# A Nanobody at a Proline–Phenylalanine Loop: Case Study on a DUF177 Domain

The target was a DUF177 domain-containing protein from Bacillota, possibly one domain of a longer chain. "DUF" marks a domain of unknown function.

Target sequence: MIPEIDVRGCIARKTLEGTLAFSYEADESLLDIPFVKFAGPVRAELTYRIFDDFTVEVKGTLAFRLEGSCSRCLEETSSDIVYEAEGYFARGEDDGETYGYTNGKVLLDDFLRDTLMFALPPRLLCKACEQWENE

The binder was a nanobody, a single antibody domain that contacts its target mainly through three loops, CDR1 to CDR3.

Starting nanobody sequence: QVQLQESGGGLVQAGGSLRLSCAASGYTSSITIMGWYRQAPGKEREFVAAIRRNGKPFYADSVKGRFTISRDNAKNTVYLQMNSLKPEDTAVYYCAAGSFGSSFKLYWGQGTQVTVSS

The two are predicted to dock like this:
């Protein structure tokens, strides 16, 4: 279950930063690699900070596991991925540089989807093939 | 625990067509993707096409527009319609099935020869 940030409540209590730790099921349609699937949920470990202009900074990590056939050698393999996430939210509508929010609540769904899209590799490689490619 | 049986290979002239079939049997409930790889003499096995249970297809660039993958839902059978065949398509074609049970397992068929003469 993806939580939201209650900015209005945070301001009222003068608690201008916090943490969110949760898991959610990835949208399999984002994965464009044959013979590969998500192995379990995405784990999000995020911190947020609310600025004087009501901009909200969200930072942290997404961690997830892929399993399937190595795209090069075809051997069964898995990969654990940790991706650093960072996003900014401002009141109003999306403006291409920040995500918009209304009603004093930040919804993380679009941010998480976008972040996961950037986190996904174009291929799944076993450790041996990954090492060869990075040399 | 899973057996794959290919059929439909053979000899065809360049520009012709063939239709490959692959039926999965055994413990098939965890199979969520099936497809085809090929191996020409002296070359490594390469991806050709695959289709997820939900119908999403994948194609190698070298076959896009010429090959079409499809599946028969209840039979765990996939088909590869190969049109506009070229001598470069000559290879042994292997069916592959991905099973996502407690862990991922990749199953292979024994292969069917496709030969495209010029």
């Amino acid at each position: 279950m993806i939580p939201e940030i209650d900015v209005r409540g945070c301001i009222a209590r003068k608690t201008l930063e916090g943490t969110l730790a949760f898991s959610y099921e990835a949208d399999e349609s984002l994965l464009d690699i044959p013979f590969v699937k998500f192995a379990g949920p995405v784990r999000a470990e995020l911190t947020y900070r609310i600025f004087d202009d009501f901009t909200v900074e969200v930072k942290g990590t997404l961690a997830f596991r892929l399993e399937g056939s190595c795209s090069r050698c075809l051997e069964e393999t898995s990969s654990d991925i940790v991706y650093e996430a960072e996003g900014y939210f401002a009141r109003g509508e999306d403006d291409g540089e920040t995500y918009g929010y209304t009603n004093g609540k930040v919804l993380l769904d679009d941010f998480l989807r976008d972040t996961l899209m950037f986190a996904l590799p174009p291929r799944l490689l076993c450790k041996a093939c990954e090492q060869w490619e990075n040399e | 625990q899973v057996q794959l049986q290919e059929s439909g290979g053979g000899l065809v002239q360049a520009g012709g067509s063939l239709r490959l079939s692959c039926a999965a049997s055994g413990y098939t409930s965890s199979i969520t993707i099936m497809g085809w790889y090929r191996q020409a003499p002296g070359k490594e096995r390469e991806f050709v096409a695959a289709i997820r249970r939900n119908g999403k297809p994948f194609y190698a660039d070298s076959v896009k527009g010429r090959f079409t993958i499809s599946r028969d839902n209840a039979k765990n059978t996939v088909y590869l319609q190969m049109n506009s065949l070229k001598p470069e398509d000559t290879a042994v074609y292997y069916c592959a099935a991905g099973s996502f049970g407690s862990s991922f397992k990749l199953y292979w068929g024994q292969g069917t020869q496709v030969t495209v003469s010029s």

Residues are numbered sequentially along each chain as shown. No laboratory measurement stands behind anything below: the structures and the outcomes alike were computed.

The site was centered on a target loop, L31 to F35, running into a strand at V36 and K37. Beside it lay target residues E67, G68, S69, L74 and E76. The surface was therefore mixed, with greasy side chains (P34, F35, L74) flanked by acidic ones (E28, D32, E67, E76).

In the starting model, I33 of CDR1 and A50 of CDR2 covered target F35, and F58 of CDR2 lay against target D32, I33 and P34. R52 and K56, also in CDR2, hydrogen-bonded to the target's backbone, and K56 formed a salt bridge with target D32. From CDR3, F100 and F104 reached the strands, K105 paired with target E76, and L106 sat over target F35. Framework residues Y37, R45, F47 and W108 filled in around target P34, F35 and L74.

Each design below was compared with the parent sequence, meaning the best design up to that point.

## 1. L106P

This swap fell near the end of CDR3. In the parent sequence, L106 rested its side chain against target F35, while its own backbone hydrogen-bonded to target E76.

The calculation strongly disfavored the design, and the parent sequence stayed as it was. The model gave no reliable placement for P106, so its contacts cannot be described. A likely reason is that proline has no backbone N–H and restricts the chain's shape, which suits poorly a position whose backbone takes part in binding.

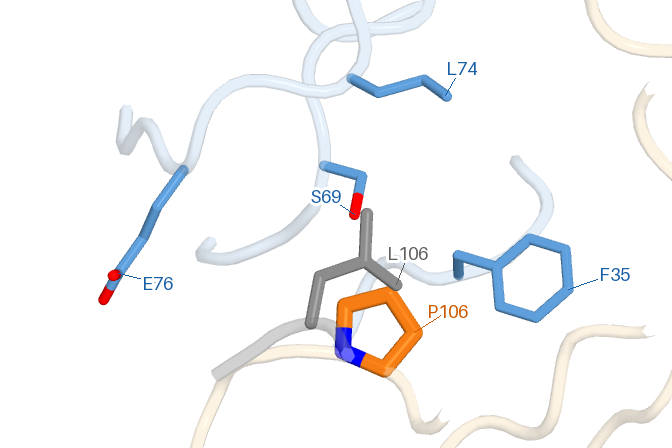
Close-up of L106P, with the old side chain in gray, the new one in orange and target residues F35, S69, L74 and E76 in blue. These views use one predicted model apiece and draw its polar contacts as dashes; only those that persist from model to model count as bonds in the text.

## 2. S103H/L106H

Two CDR3 residues changed to histidine. S103 had made only marginal contact with target E67. L106 covered target F35 and held target E76 through its backbone.

The design was disfavored by the calculation, and the parent sequence was kept. H103 still did little more than graze target E67. H106 kept the backbone hydrogen bond to target E76, and its side chain gained one to the backbone of target L74 while lying against target E75 and E76. It no longer covered target F35, however, and the salt bridge between K105 and target E76 disappeared. Trading greasy contact for polar contact may explain the loss, though the two swaps were not tested apart.

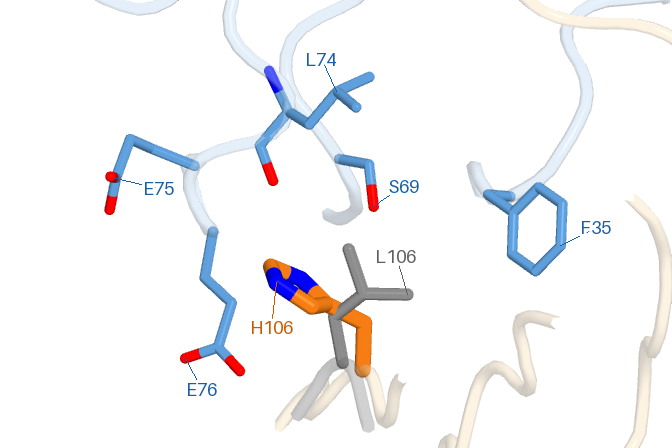
Close-up of L106H, with target residues F35, S69, L74, E75 and E76.

## 3. N54S/L106E

N54, in CDR2, had no lasting contact with the target. L106 had the same role as before, against target F35 and bonded through its backbone to target E76.

This pair was expected to reduce affinity by a large margin, and the parent sequence stood. Neither new residue could be placed with confidence. Glutamate at position 106 would bring a negative charge close to target E76, which is also negative, and repulsion is a plausible cause. This design alone cannot rule out a share for N54S.

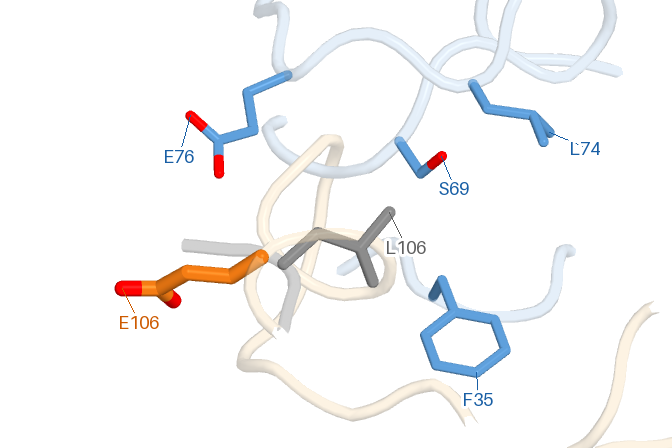
Close-up of L106E, laid onto the earlier design's pose, with target residues F35, S69, L74 and E76.

## 4. F104L

F104, in CDR3, lay across target E67, G68, S69 and E76. The swap replaced its aromatic ring with a smaller, branched aliphatic side chain.

A strongly disfavored design resulted, and the parent sequence remained in place. The model did not settle on a dependable position for L104. Leucine is still greasy, so the loss probably reflects the missing breadth of the ring rather than a change in polarity.

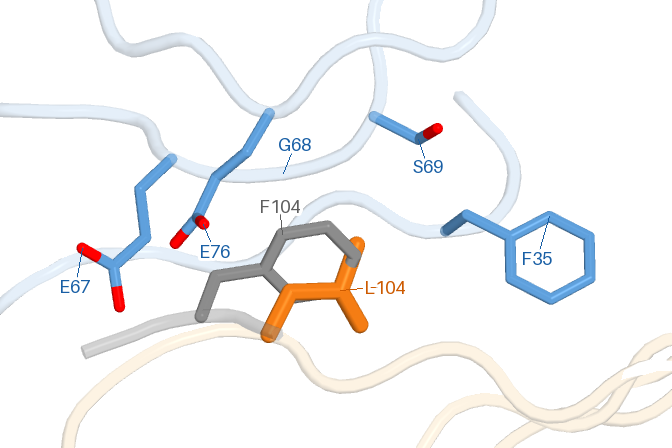
Close-up of F104L, with target residues F35, E67, G68, S69 and E76.

## 5. I33H/K105Y

I33, in CDR1, was buried against target P34 and F35. K105, in CDR3, formed a salt bridge with target E76. The pair put a polar ring at the first position and an uncharged aromatic at the second.

The calculation disfavored the design heavily, so the parent sequence did not change. Neither residue had a trustworthy pose. Two losses could be involved, a greasy contact at 33 and a positive charge at 105, and the design does not show which mattered more.

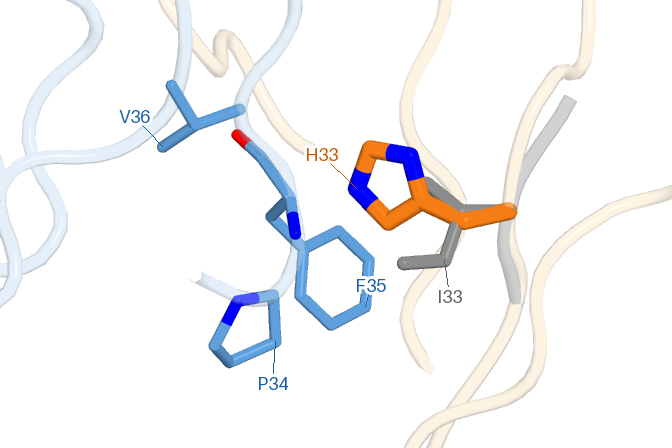
Close-up of I33H, laid onto the earlier design's pose, with target residues P34, F35 and V36.

## 6. L106M

Position 106 changed once more, this time to methionine. L106 was still seated on target F35, with its backbone bonded to target E76.

The swap was favored by the calculation, and L106M was carried into the parent sequence. M106 kept both of the contacts that leucine had made, and nearby F100 now touched target F35 as well. Methionine is greasy like leucine but longer and more flexible, which may let it fit this surface more closely.

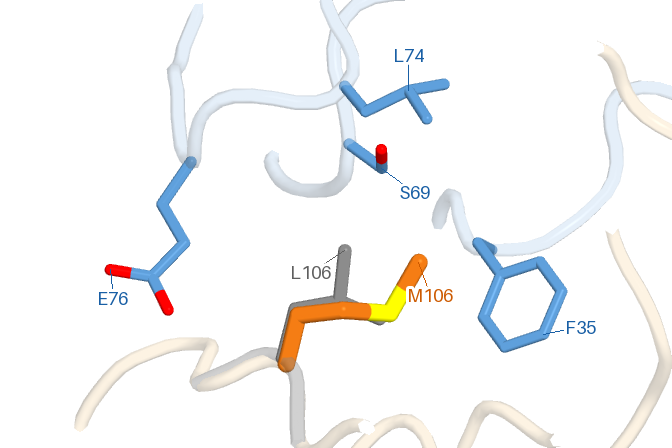
Close-up of L106M, with target residues F35, S69, L74 and E76.

## 7. F58Y/G101S

F58, in CDR2, lay against target D32, I33 and P34. G101, in CDR3, had no settled contact with the target. The first swap added a hydroxyl to an aromatic ring, and the second added a small polar side chain.

The pair was expected to enhance affinity, and both swaps joined the parent sequence. Y58 kept the contacts of F58, and its side chain added a hydrogen bond to the backbone of target L31. S101 remained without a settled contact. Elsewhere, T32 met target K37, and R52 gained a salt bridge with target E28 and contact with target L31, while losing its hydrogen bond to that residue's backbone. F100 let go of target F35 and V36. The new tyrosine bond is the plainest candidate for the gain, but G101S was never tested alone.

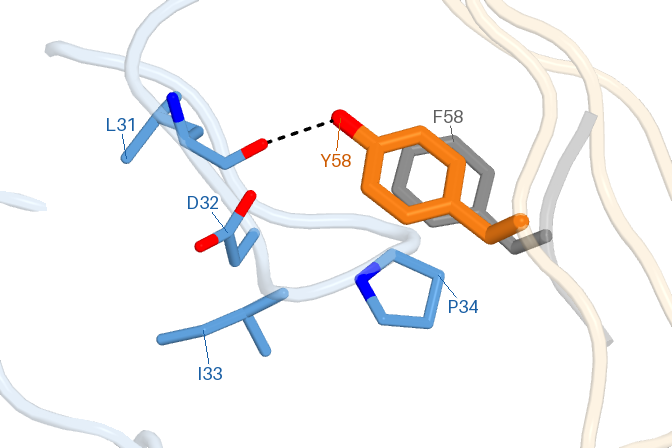
Close-up of F58Y, with target residues L31, D32, I33 and P34.

## 8. Y58F/M106L

This design returned two positions to their starting residues. Y58 was hydrogen-bonded to the backbone of target L31 and lay against target D32, I33 and P34. M106 now touched target F35, S69 and E76, with its backbone bond to target E76 intact.

The calculation strongly disfavored the change, leaving Y58 and M106 in the parent sequence. F58 kept the greasy contacts but not the hydrogen bond, and L106 kept target F35 but not the side-chain contact with target S69 and E76. R52 also exchanged its salt bridge with target E28 for a hydrogen bond to that residue's backbone. Losing contacts at both positions fits the result, but how the loss divides between them is unknown.

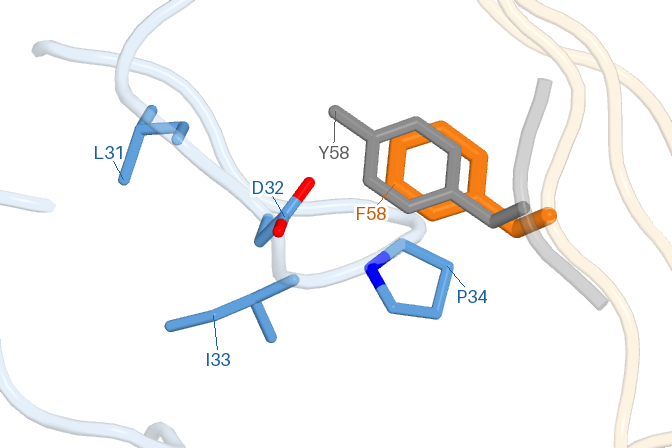
Close-up of Y58F, with target residues L31, D32, I33 and P34.

## 9. N54S

Here the CDR2 swap N54S was made by itself. In the current parent sequence, N54 came only just within reach of target S29.

The calculation was indifferent: the design came out level with the parent sequence, which was kept. S54 had no lasting contact. Both side chains are small and polar, and neither had much to do at the interface. This makes L106E the likelier cause of the earlier loss in N54S/L106E, although that pair was tested on a different parent.

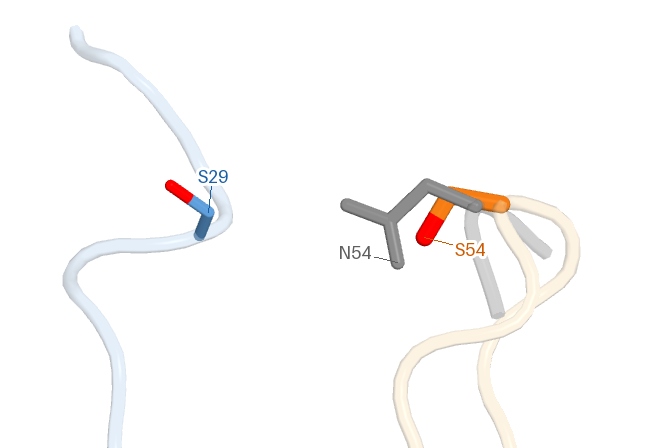
Close-up of N54S, with target residue S29.

## 10. T32P/G35S

Both swaps fell in CDR1. T32 lay against target K37, and the binder's G35 lightly brushed target F35.

The design was strongly disfavored, and the parent sequence went forward unaltered. Neither P32 nor S35 was placed reliably. Proline may have stiffened the loop in an unsuitable shape, but serine also added bulk where glycine had none, and the two effects cannot be separated.

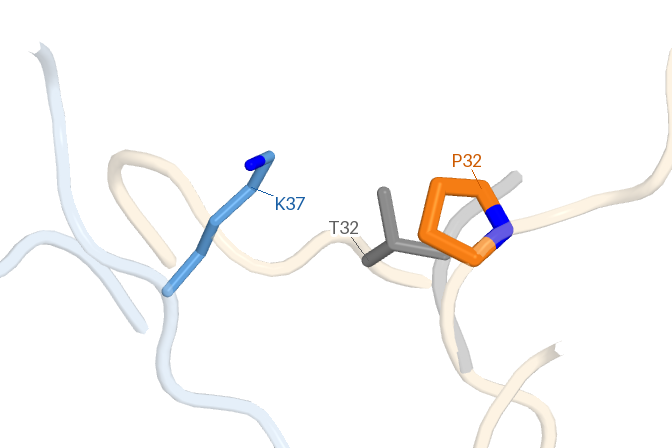
Close-up of T32P, laid onto the earlier design's pose, with target residue K37.

## 11. K105Y

This design isolated the CDR3 swap K105Y. In the current parent sequence, K105 made only slight contact with target E76.

Even so, the swap was expected to reduce affinity greatly, and lysine was retained. Y105 had no dependable pose. Removing a positive charge near target E76 is a reasonable explanation, but so slight a contact does not fully account for so large a loss.

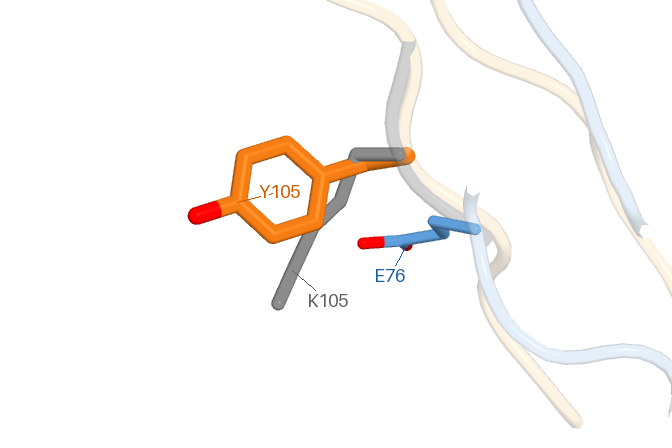
Close-up of K105Y, with target residue E76.

## 12. I33W

I33 still sat against target P34 and F35. The swap put a large aromatic side chain in place of a medium-sized aliphatic one.

By the calculation this was strongly disfavored, and the parent sequence kept its isoleucine. W33 could not be placed with confidence. Tryptophan is greasy enough for these neighbors, so its size is the more likely problem.

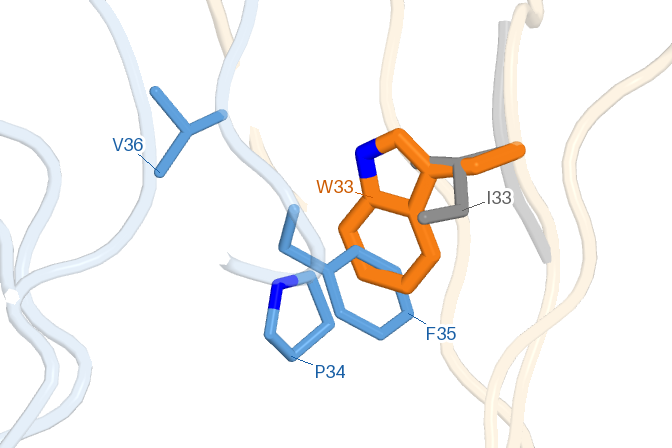
Close-up of I33W, laid onto the earlier design's pose, with target residues P34, F35 and V36.

## 13. F104G/M106I

F104 now lay against target F35, E67 and G68, with its backbone hydrogen-bonded to target E67. M106 covered target F35, S69 and E76 and held target E76 through its backbone.

The pair was disfavored by a wide margin, so both positions stayed as they were. Neither replacement had a reliable pose. Glycine removes the whole aromatic side chain at 104, which could by itself be costly. What isoleucine contributed at 106 remains unknown.

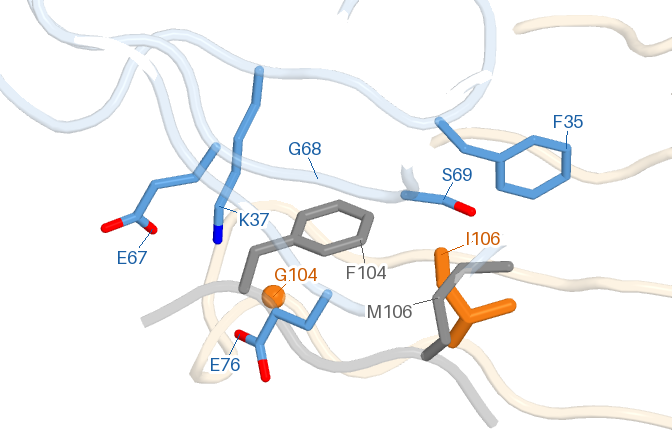
Close-up of F104G/M106I, with target residues F35, K37, E67, G68, S69 and E76.

## 14. Y58F/F104Q

Y58 supplied its hydrogen bond to the backbone of target L31, along with contacts to target D32, I33 and P34. F104 lay against target F35, E67 and G68.

The calculation again returned a large loss, and the parent sequence was unchanged. No trustworthy placement emerged for either residue. The design gave up the tyrosine hydroxyl and replaced a greasy ring with a polar chain. Either could have hurt, and their shares are unresolved.

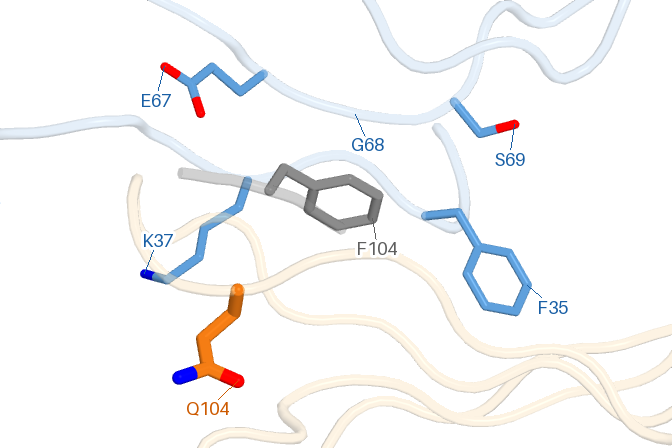
Close-up of F104Q, laid onto the earlier design's pose, with target residues F35, K37, E67, G68 and S69.

## 15. T32Q/M106T

T32 touched target K37, and M106 covered target F35, S69 and E76 while its backbone bonded to target E76.

This design was strongly disfavored, and neither swap was adopted. Q32 made no lasting contact. T106 kept the backbone bond and gained a hydrogen bond with target S69, but it lost target F35. Binder E44 formed a new salt bridge with target R72, while R52 lost both its salt bridge with target E28 and its contact with target L31. The shorter, more polar threonine probably could not replace methionine's greasy contact, though T32Q may have contributed.

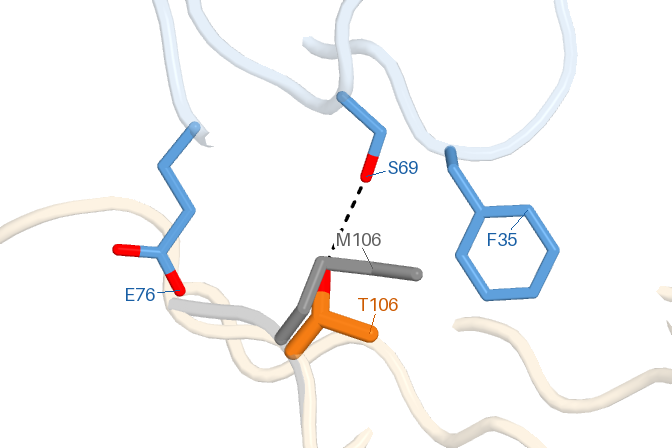
Close-up of M106T, with target residues F35, S69 and E76.

## 16. F104Y

F104 lay against target F35, E67 and G68, with its backbone bonded to target E67. The swap kept the ring and added a hydroxyl.

The calculation disfavored it, though less severely than F104L, and phenylalanine was retained. Y104 formed a hydrogen bond with target S69 and touched target G68, S69 and E76, but it gave up target F35 and the backbone bond to target E67. R52 also lost its salt bridge with target E28. The added polar group seems to have cost more contact than it gained.

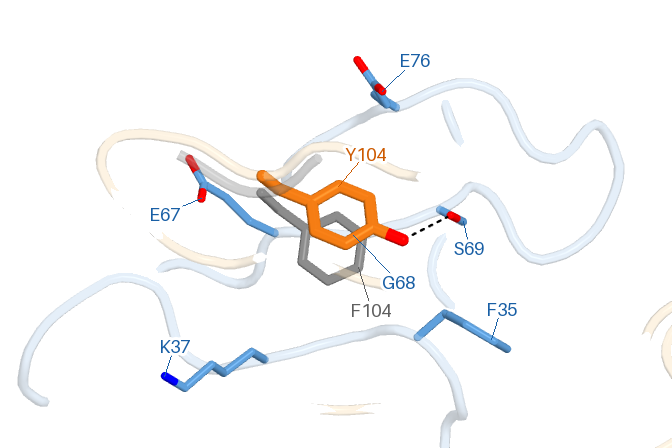
Close-up of F104Y, with target residues F35, K37, E67, G68, S69 and E76.

## 17. S103R

S103 made only marginal contact with target E67. Arginine brought length and a positive charge to this position in CDR3.

The swap was expected to reduce affinity, and serine stayed. R103 did form a salt bridge with target E76, so the contacts do not explain the result. A new charge pair is evidently no guarantee of a better prediction.

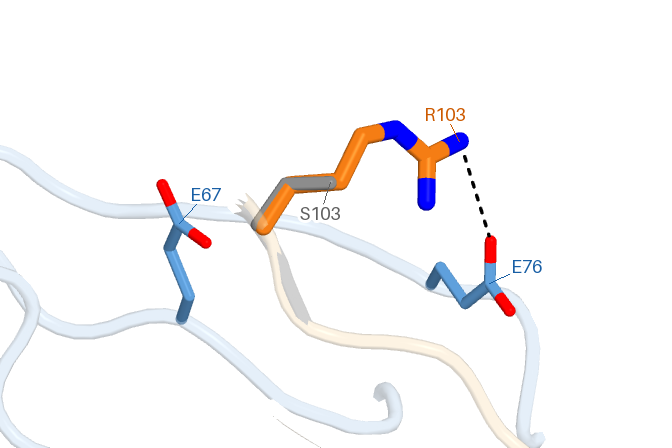
Close-up of S103R, with target residues E67 and E76.

## The final design

The best design overall was the parent sequence left after these comparisons: the starting nanobody with F58Y, G101S and L106M. The calculation strongly favored it over the start, with moderate confidence in its modelled interface.

Final nanobody sequence: QVQLQESGGGLVQAGGSLRLSCAASGYTSSITIMGWYRQAPGKEREFVAAIRRNGKPYYADSVKGRFTISRDNAKNTVYLQMNSLKPEDTAVYYCAAGSFSSSFKMYWGQGTQVTVSS

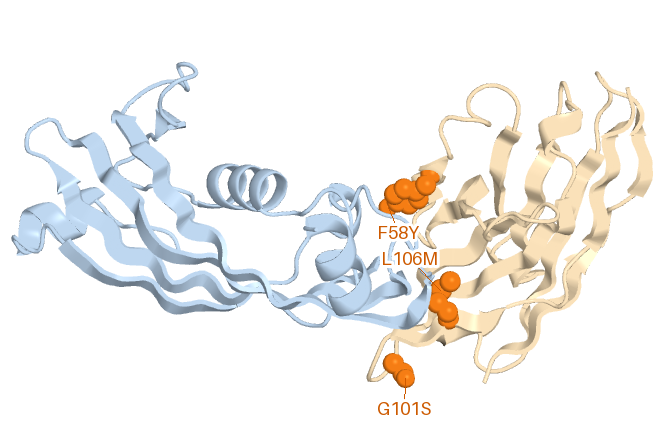
The whole final complex, with the target in pale blue, the binder in pale orange and the side chains that differ from the start as orange spheres.

## What this target wants from a binder

The predictions favor a greasy center anchored on target P34 and F35, with polar and charged contacts around it.

Position 106 calls for a long, flexible, greasy side chain. Methionine was favored over leucine in a direct comparison, and proline alone was strongly disfavored. Histidine, glutamate, isoleucine and threonine also fared poorly, but always alongside another swap.

Position 104 calls for phenylalanine. Leucine and tyrosine each lost ground on their own, so neither greasiness nor an aromatic ring alone was enough. Glycine and glutamine failed only in pairs.

Position 33 suits a medium-sized aliphatic residue. Tryptophan was strongly disfavored alone, and histidine in a pair. Position 105 favors lysine, near the acidic target E76, over tyrosine.

At position 58, tyrosine appears best, since it combines greasy contact with a hydrogen bond to the target's backbone. That lesson is less certain, because every swap there came with another. R52 and K56 were never varied, but their modelled contacts with the target's backbone and with acidic E28 and D32 make them sensible to keep.

Position 54 tolerated serine in place of asparagine. Position 103 did not welcome arginine, despite its new salt bridge. In CDR1, changes at T32 and G35 call for caution, although they were tested only in combinations. Overall, the predictions favor preserving the contacts around target F35 over adding polar bonds at their expense.